# Redesigning a minibinder for a restriction endonuclease

The target is a restriction endonuclease from Pseudomonadota.

Target sequence: MVSIESVAKVITGKTPPKADPNCFGGNIPFITPSELTDSDYLLKPETTLTEKGLATTKLIPKNSILVCCIGSLGKMAIADLPVATNQQINSVIFDDDKIYYRFGFYALKLLKNDLKKIAPSTTVAIINKSRFSELKIPCPPLEEQKRIATILDKADGIHKKREQAIKLADDFLRAKFLEMFGTPANNIHRFPKGTIRDLVDSVNYGTSAKASIDSGEYPILRMGNITYQGRWDFTDLKYLDLSVKEKDKYLVKEGDLLFNRTNSKELVGKTAVYEEDRPMAFAGYLIRVRPNSIGNNYYISGYLNSIHGKITLMNMCKSIVGMANINAQELQNIEILIPPKHLQDEYEIIYKKIKKGLSIYDKSAMQLQLLASNLSNKYFM

Starting binder: MESKKKLAEILIEFLLAFKEQMNDAKELLKLLKGDSDEEDEKNYKKLKKIAKEYETIFKELAKLLR

Predicted complex (target, then binder):
């Protein structure tokens, strides 16, 4: 552990005289906390400096770490070009022989909570340059710093790439659905027309029983647990107890379709197929659907999540002020094509293959998060 | 025909993104190799298992191009 000042030059920024307009409007970016991203780039600033403006302050080189020390303490970014900064920012210019700047960036990010603890509790949070420069960071050999920074860069990159993979998977599944089946309005394969009623054995409302954040035998699925894209979000589950009779009525099993019958006009009809092995209850704003021998819930969900399905669901919402509602009868009356069962089952197989590919991204992100936490505890605690 | 070509393009982009993740996992295995820390050994073994899963899943997804 070494002090920042022992491995870096720390420069506090300065605002040129605002009364002199000849200091502003040039080619030198003037950075305030507003342009800090907590990442390796800067947002485009509203203000720039001329060479005259720069002469009143100091130019900060590319790859320096800009740290907010007045106001939004610990907000930071790597300078991706040479800049000037205002007085709220301390710029950390690491000695390349001692600290690899990307390792230094991660080391400074972990001090963010310490900066908040050190600052006096006043109306404006401040840490002065001297106290900031005394803070300690790890300084392993440069080879190890580069290894650690590479690992952390890849962990961050995997999180960002996950969003792109999800979008590509959604786009593929929607395009594949249209290629295999068409729509009722454009029935390119000449499948029989019917309604969802023709594909289902049962449709049932969920329970109105009260749920708890932290107690109860069963998680309960609520409208917020289904995303607009037809996926599950279990990050905010609530719980309840069910009587023996209620268990028979209100548990879901793998393969059940859940349809959000009450929401805003834009969100009503959110639909996902339950794929967990564990039992959960479902709330009264959801309808549980179980298919008959000629229907497949992945096909039904695929249609309802298609662009045409979403338009149909929105058009079914009569002009109601506030919450829209689609009841079990109206759900069953939705027009849908009735392709052969084996084609519906083929779509399910394709859907599951794509979802399996996405699940490995979640496993990777979790494992890399554990690795990053372990490296942080080892080197930065 | 046109939609089938568009489908293949979307799937190829997904497979390329998947392959990039698989390569990142393999590269991380190389970076962790030879570390003597017990916790790094646990992370190495877990990441090695994940890298094998990537390879298996990639082969299964690639079959969708046929």
């Amino acid at each position: 552990m070494v002090s920042i000042e022992s491995v870096a030059k720390v420069i506090t920024g300065k605002t040129p005289p605002k009364a002199d307009p000849n200091c502003f409007g040039g080619n030198i970016p003037f950075i305030t906390p507003s342009e800090l991203t907590d990442s390796d780039y800067l947002l485009k600033p509203e203000t720039t400096l001329t060479e005259k403006g720069l002469a009143t302050t100091k130019l900060i080189p590319k790859n320096s770490i800009l740290v907010c020390c007045i106001g939004s303490l610990g907000k930071m970014a790597i300078a991706d070009l040479p800049v000037a900064t205002n007085q709220q920012i301390n710029s950390v210019i690491f000695d390349d022989d001692k600290i690899y700047y990307r390792f230094g960036f991660y080391a400074l990010k972990l001090l963010k909570n310490d900066l908040k603890k050190i600052a006096p509790s006043t109306t404006v949070a401040i840490i002065n340059k001297s106290r900031f420069s005394e803070l300690k960071i790890p300084c392993p050999p440069l080879e190890e710093q580069k290894r650690i920074a590479t690992i952390l860069d890849k962990a961050d990159g995997i999180h960002k790439k996950r969003e792109q993979a999800i979008k590509l998977a959604d786009d593929f599944l929607r395009a594949k659905f249209l290629e295999m089946f068409g729509t009722p309005a454009n029935n390119i394969h000449r499948f029989p027309k019917g309604t969802i009623r023709d594909l289902v054995d049962s449709v049932n409302y969920g329970t109105s029983a009260k749920a708890s954040i932290d107690s109860g035998e069963y998680p309960i699925l609520r409208m917020g647990n289904i995303t607009y894209q037809g996926r599950w979000d279990f990050t905010d589950l609530k719980y309840l107890d069910l009587s023996v009779k209620e268990k028979d009525k209100y548990l879901v099993k793998e393969g059940d379709l859940l349809f959000n019958r009450t929401n805003s006009k834009e969100l009503v009809g959110k639909t996902a197929v339950y794929e967990e092995d564990r039992p959960m209850a479902f709330a009264g704003y959801l309808i549980r659907v179980r298919p008959n021998s000629i229907g497949n819930n992945y096909y039904i969900s695929g249609y309802l999540n298609s662009i045409h399905g979403k338009i149909t669901l929105m058009n079914m919402c009569k002009s109601i002020v506030g919450m829209a509602n689609i009841n079990a009868q109206e759900l069953q009356n939705i027009e849908i094509l009735i392709p052969p069962k084996h084609l519906q089952d083929e779509y399910e197989i394709i859907y599951k293959k794509i979802k399996k590919g996405l699940s490995i991204y979640d496993k990777s992100a979790m494992q890399l998060q554990l690795l990053a936490s372990n490296l942080s505890n080892k080197y930065f605690m | 025909m046109e939609s089938k070509k568009k489908l293949a393009e979307i799937l190829i982009e997904f497979l390329l993104a998947f392959k990039e993740q698989m390569n990142d996992a393999k590269e991380l295995l190389k970076l962790l190799k030879g570390d003597s820390d017990e916790e790094d050994e646990k992370n190495y073994k877990k990441l090695k298992k994940i890298a094998k899963e990537y390879e298996t899943i990639f082969k299964e997804l690639a079959k969708l191009l046929r």

Every structure and binding outcome here is computed, with nothing measured in the lab.

## Along the binder's first helix

In the starting design, our initial reference, binder D24 forms salt bridges with target K154 and K161. What does D24E do to the interaction?

Prediction: Nothing notable; the interaction holds. E24 keeps the K154 bridge, loses the one to K161 and reaches target L368, perhaps an even trade. The reference stays the same until a variant improves on it.

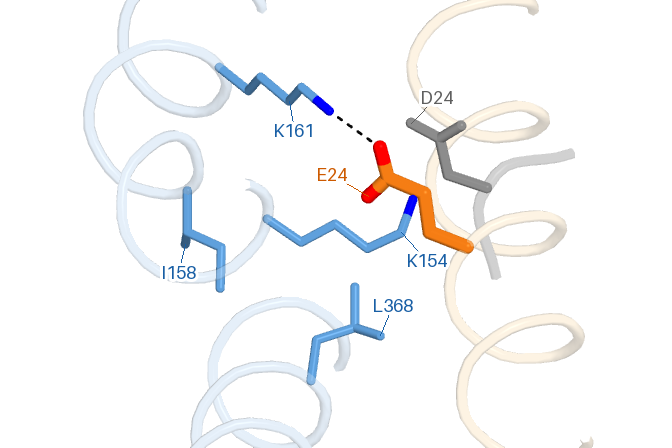
D24E near target K154, I158, K161 and L368, with the old side chain gray, the new one orange and target residues blue. Dashes in these pictures mark polar contacts in a single prediction; some don't hold up in repeat predictions, and the text doesn't count them.

Binder L11 rests against target F172. Would L11D tighten or loosen the grip?

Prediction: Loosen it, by a lot. The model no longer places the binder reliably. A likely cause is that aspartate brings a charge to a greasy spot, where it would shed water with no partner to compensate.

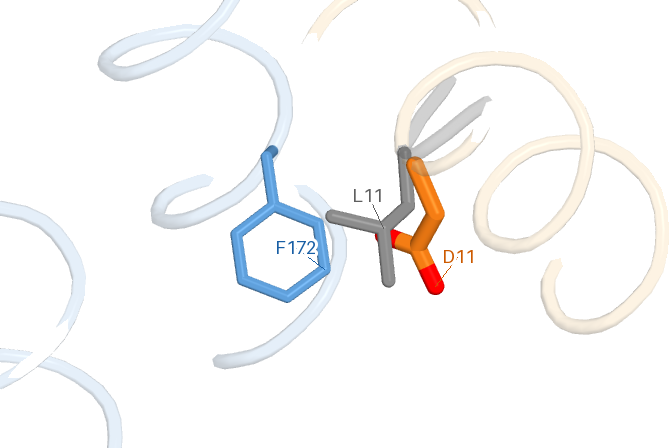
L11D beside target F172.

Back to binder D24 and its bridges to target K154 and K161. Is the D24Q variant a tighter or looser binder than the reference?

Prediction: Neither; affinity is about the same. Neutral Q24 only brushes target K154, I158, K161 and L368, so the salt bridges appear dispensable.

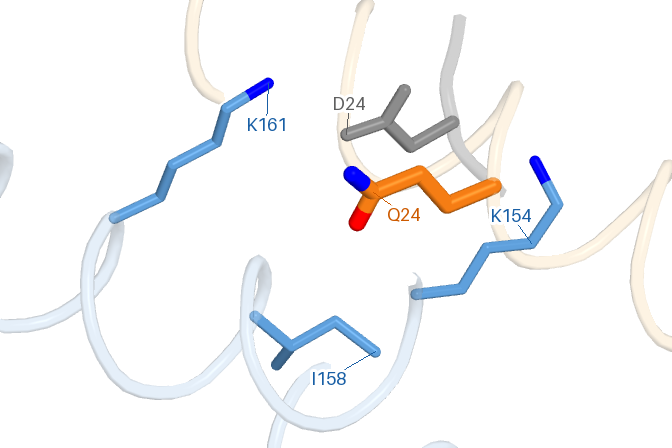
D24Q with target K154, I158 and K161.

Binder E13 lies against target L168. Is binding preserved in the E13I variant?

Prediction: No, it's reduced, and the binder's position becomes uncertain. Isoleucine might seem a natural partner for leucine, but this site may prefer a flexible chain with a water-friendly tip to a branched, greasy one.

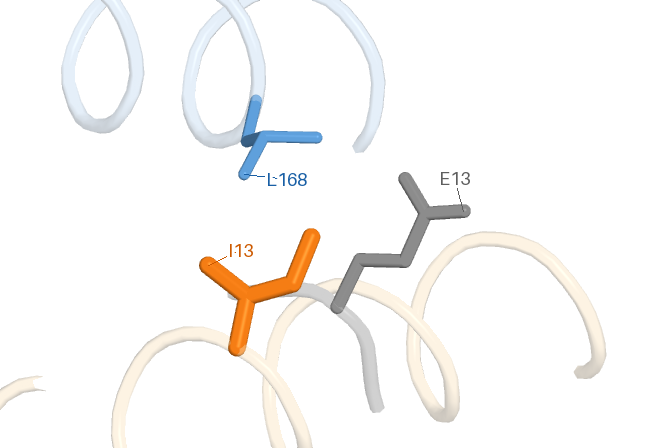
E13I beside target L168, with the variant overlaid on the earlier design's pose.

Binder A17 grazes target L168 and Y361, while binder E27 leans on target K154 and forms a salt bridge with it. What would you expect from A17H/E27V?

Prediction: Roughly unchanged binding. H17 meets target Q164 and L168, and V27 still touches K154 without the bridge. Binder E53 also slips off target I360. Gains and losses may cancel, or all may be minor.

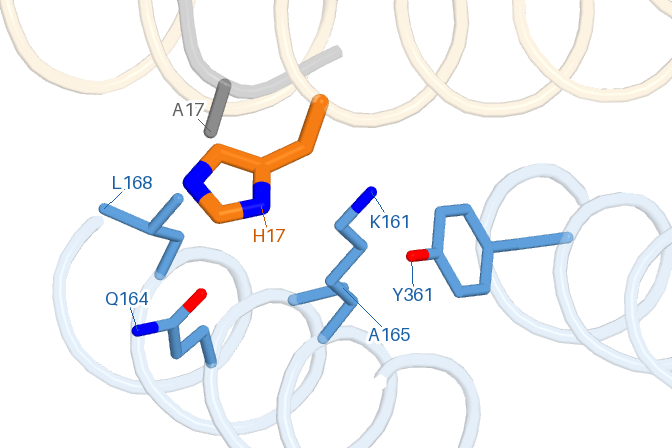
A17H among target K161, Q164, A165, L168 and Y361.

## Across both binder helices

Binder L11 touches target F172, and I50, on the second helix, sits against target I360, K363, S364 and Q367. What does L11A/I50Y do to the interaction?

Prediction: The interaction holds. A11 still reaches F172, and Y50 keeps the old neighbours except I360. Binder E53 loses its bridge to target K363, while binder D35 gains a backbone hydrogen bond with target K378. Alanine's tolerance here suggests that aspartate's trouble at position 11 is its charge more than its size.

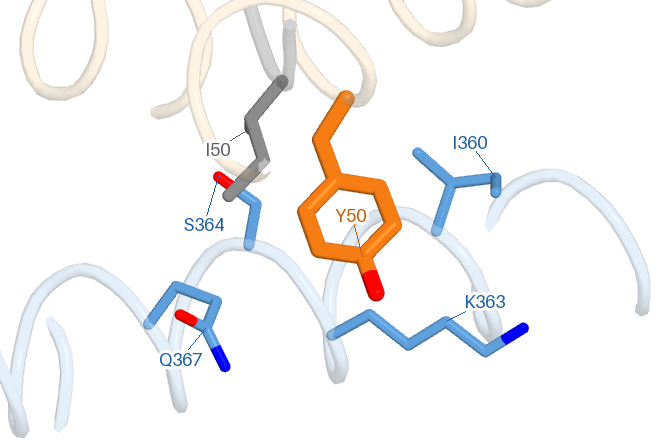
I50Y with target I360, K363, S364 and Q367.

Binder I57, also on the second helix, contacts target K356 and I360. Would I57T tighten or loosen the grip?

Prediction: Neither, likely. T57 gives up K356 but stays against I360. Threonine has a similar branched shape and a methyl group, which may be enough here.

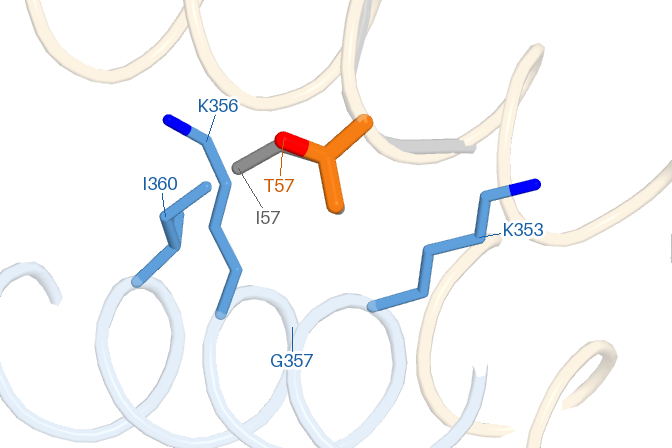
I57T near target K353, K356, G357 and I360.

On the first helix, binder Q21 lies against target I158 and Y361. Relative to the reference, is Q21I tighter or looser?

Prediction: Neither; it matches the reference. I21 keeps Y361 and exchanges I158 for target S364, A365 and L368. Elsewhere, binder D24 reaches L368, binder D35 hydrogen-bonds with target K378 and Y379, and binder F18 leaves target G357. The interface seems to rearrange without net benefit.

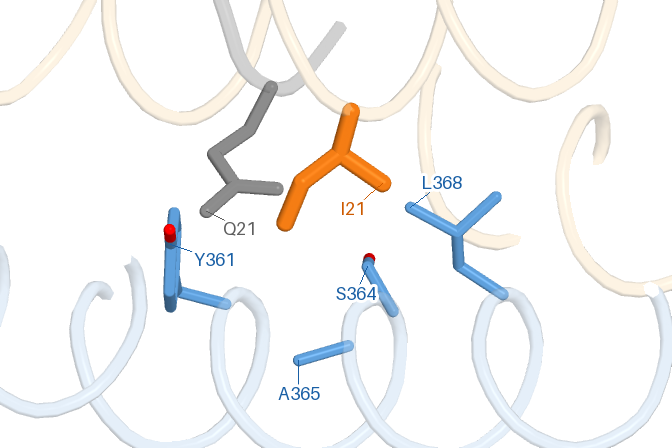
Q21I with target Y361, S364, A365 and L368, the old binder overlaid on the new pose.

## The first helix, from its start to its middle

Binder I10 contacts target D171 and F172, and binder A17 skims target L168 and Y361. Is binding preserved in the I10L/A17V variant?

Prediction: Preserved and improved, so this becomes the reference. L10 keeps the same partners, while V17 settles against target Q164 and Y361. Leucine generally suits a helix better than isoleucine, and valine may fill space that alanine leaves open. Neither is tested alone, so the credit belongs to the pair.

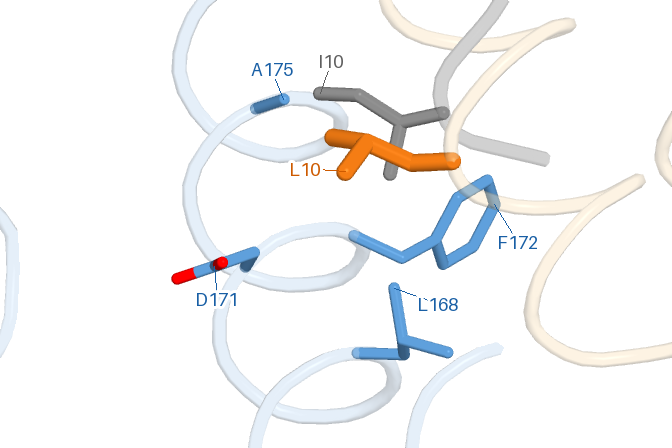
I10L beside target L168, D171, F172 and A175.

Binder K4 makes only glancing contact with target E179. What would you expect from K4R?

Prediction: About the same binding. R4 finds no lasting partner, and farther along, binder L28 trades target L371 for K154. A charge this exposed probably interacts mostly with water.

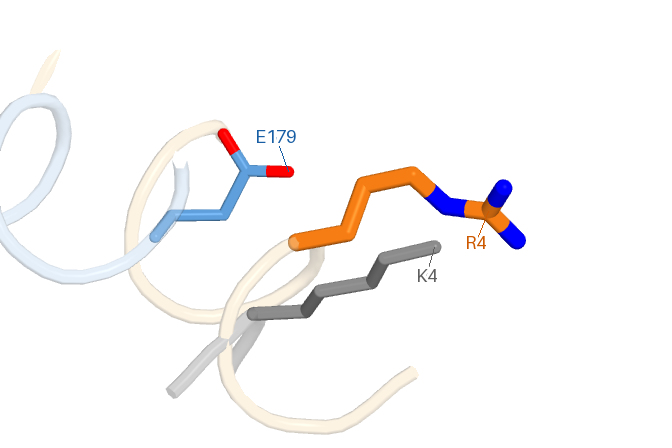
K4R near target E179.

Binder E13 still rests on target L168. What does the charge reversal E13K do to the interaction?

Prediction: Nothing notable. K13 also lies against L168. Glutamate and lysine share a flexible carbon stem and a charged tip, which isoleucine lacks, so those features seem to matter more than the sign of the charge.

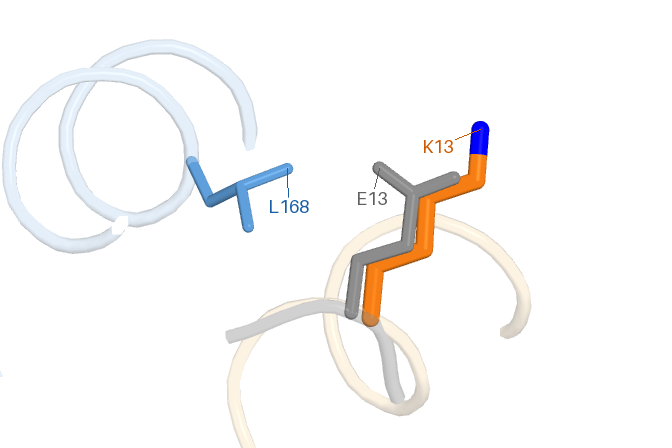
E13K beside target L168.

## The second helix and the target's I360 to L368 stretch

Binder L47 touches target L368, while binder E53 contacts target I360 and forms a salt bridge with K363. Would L47E/E53Q tighten or loosen the grip?

Prediction: Probably neither. E47 keeps L368 and hydrogen-bonds to target S364, while Q53 loses the bridge and only grazes I360. Several first-helix contacts shift too. The new hydrogen bond may help offset the cost of a charge at position 47.

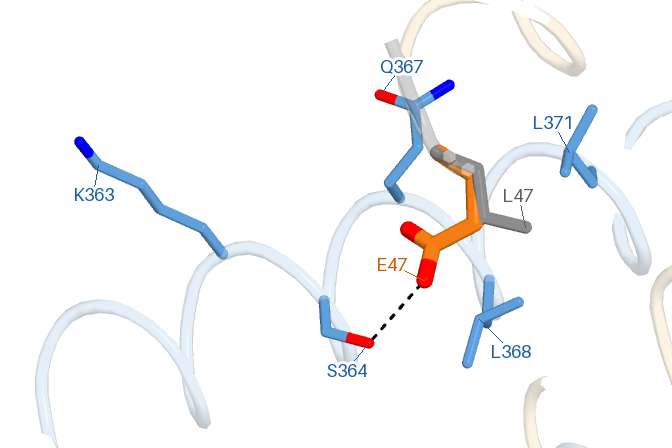
L47E among target K363, S364, Q367, L368 and L371.

E53K alone puts a positive charge on the binder residue that touches target I360 and pairs with K363. Is this variant tighter or looser than the reference?

Prediction: Neither; affinity holds. K53 stays on I360 without the bridge. Amid other shifts, binder I50 gains contact with I360 and binder E20 loses its bridge to target K161. The pairing with K363 apparently contributes little.

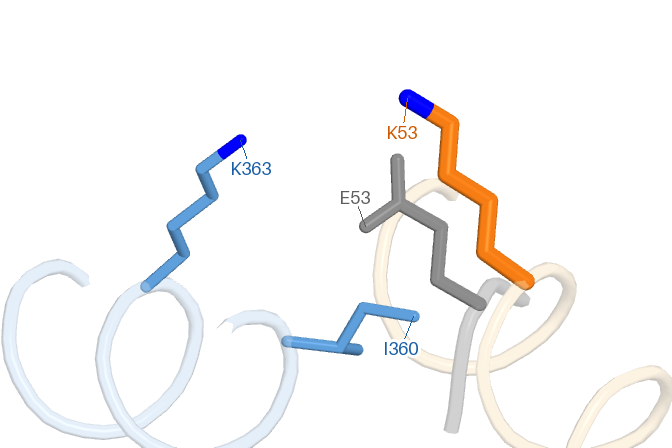
E53K with target I360 and K363.

## The edges of the interface

Binder L7, early in the first helix, presses against target F172, A175, K176 and E179. Is binding preserved in the L7A variant?

Prediction: Preserved and improved, and L7A joins the reference. A7 keeps F172, A175 and K176, while binder S3 and K4 now rest against E179. Binder F18 gains target I360, and binder Q21 loses target S364. The smaller side chain plausibly lets this end of the helix sit closer.

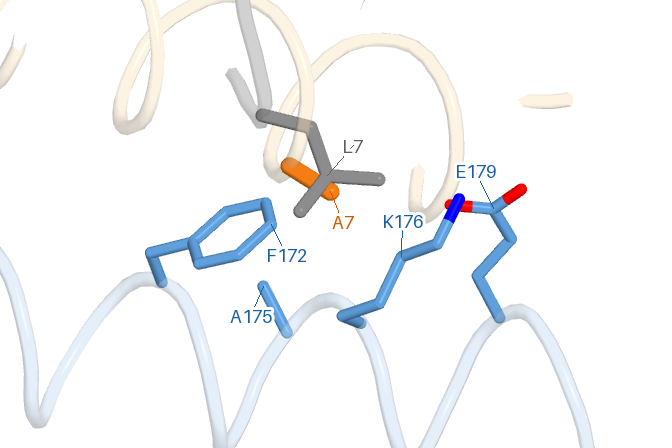
L7A beside target F172, A175, K176 and E179.

Binder E39, near the start of the second helix, only brushes target N374 in the current reference. What would you expect from E39D?

Prediction: Stronger binding, and this variant becomes the reference. D39 touches N374 just as lightly, so its contacts don't explain the gain.

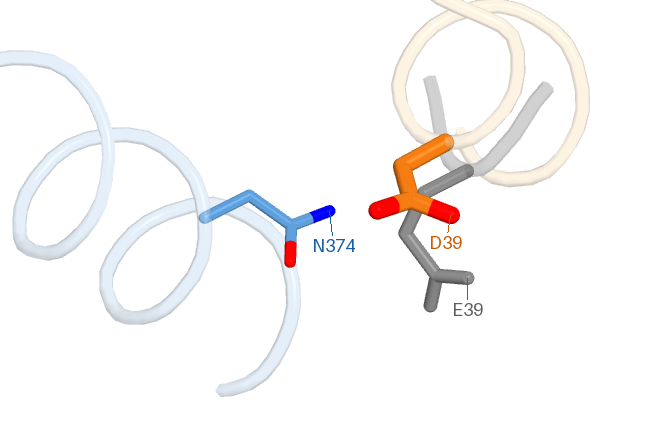
E39D near target N374.

## What this target wants

The best design carries L7A/I10L/A17V/E39D. It is predicted to bind far better than the start, with a confidently modelled interface.

Final binder: MESKKKAAELLIEFLLVFKEQMNDAKELLKLLKGDSDEDDEKNYKKLKKIAKEYETIFKELAKLLR

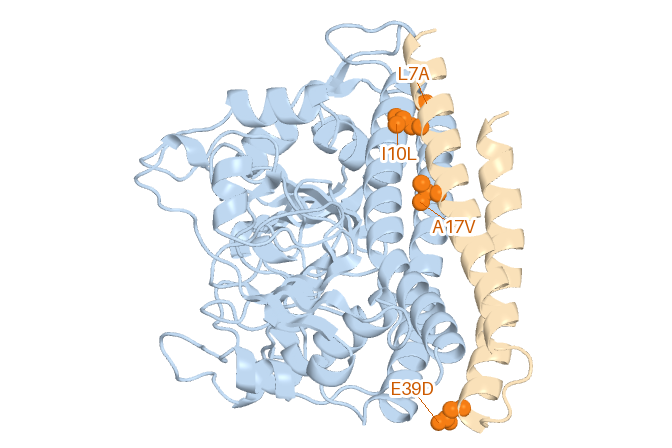
The final complex, with the target pale blue, the binder pale orange and side chains that differ from the start as orange spheres.

The predictions favor a largely nonpolar face laid along the target's helices. Binder A7, L10 and L11 gather around target F172. Keep position 7 small and position 11 nonpolar. Leucine at 10 and valine at 17, facing target Q164, are favored as a pair, and aspartate is favored at 39 for unclear reasons.

Much of the remaining interface is modelled but never varied. Binder F14 meets target L168, I354 and L358, and binder F18 and Y54 flank target I360. Binder L28, L31 and L32 cover target I151, L368 and L371, while binder L61 and L64 reach the target's I350 to I354 stretch. These hydrophobic and aromatic side chains are sensible ones to keep.

The salt bridges from binder positions 24, 27 and 53 look optional, and positions 21, 47, 50 and 57 tolerate the changes tried. Position 13 accepts a flexible side chain of either charge. The predictions argue against isoleucine there and, most strongly, against aspartate at position 11, beside target F172.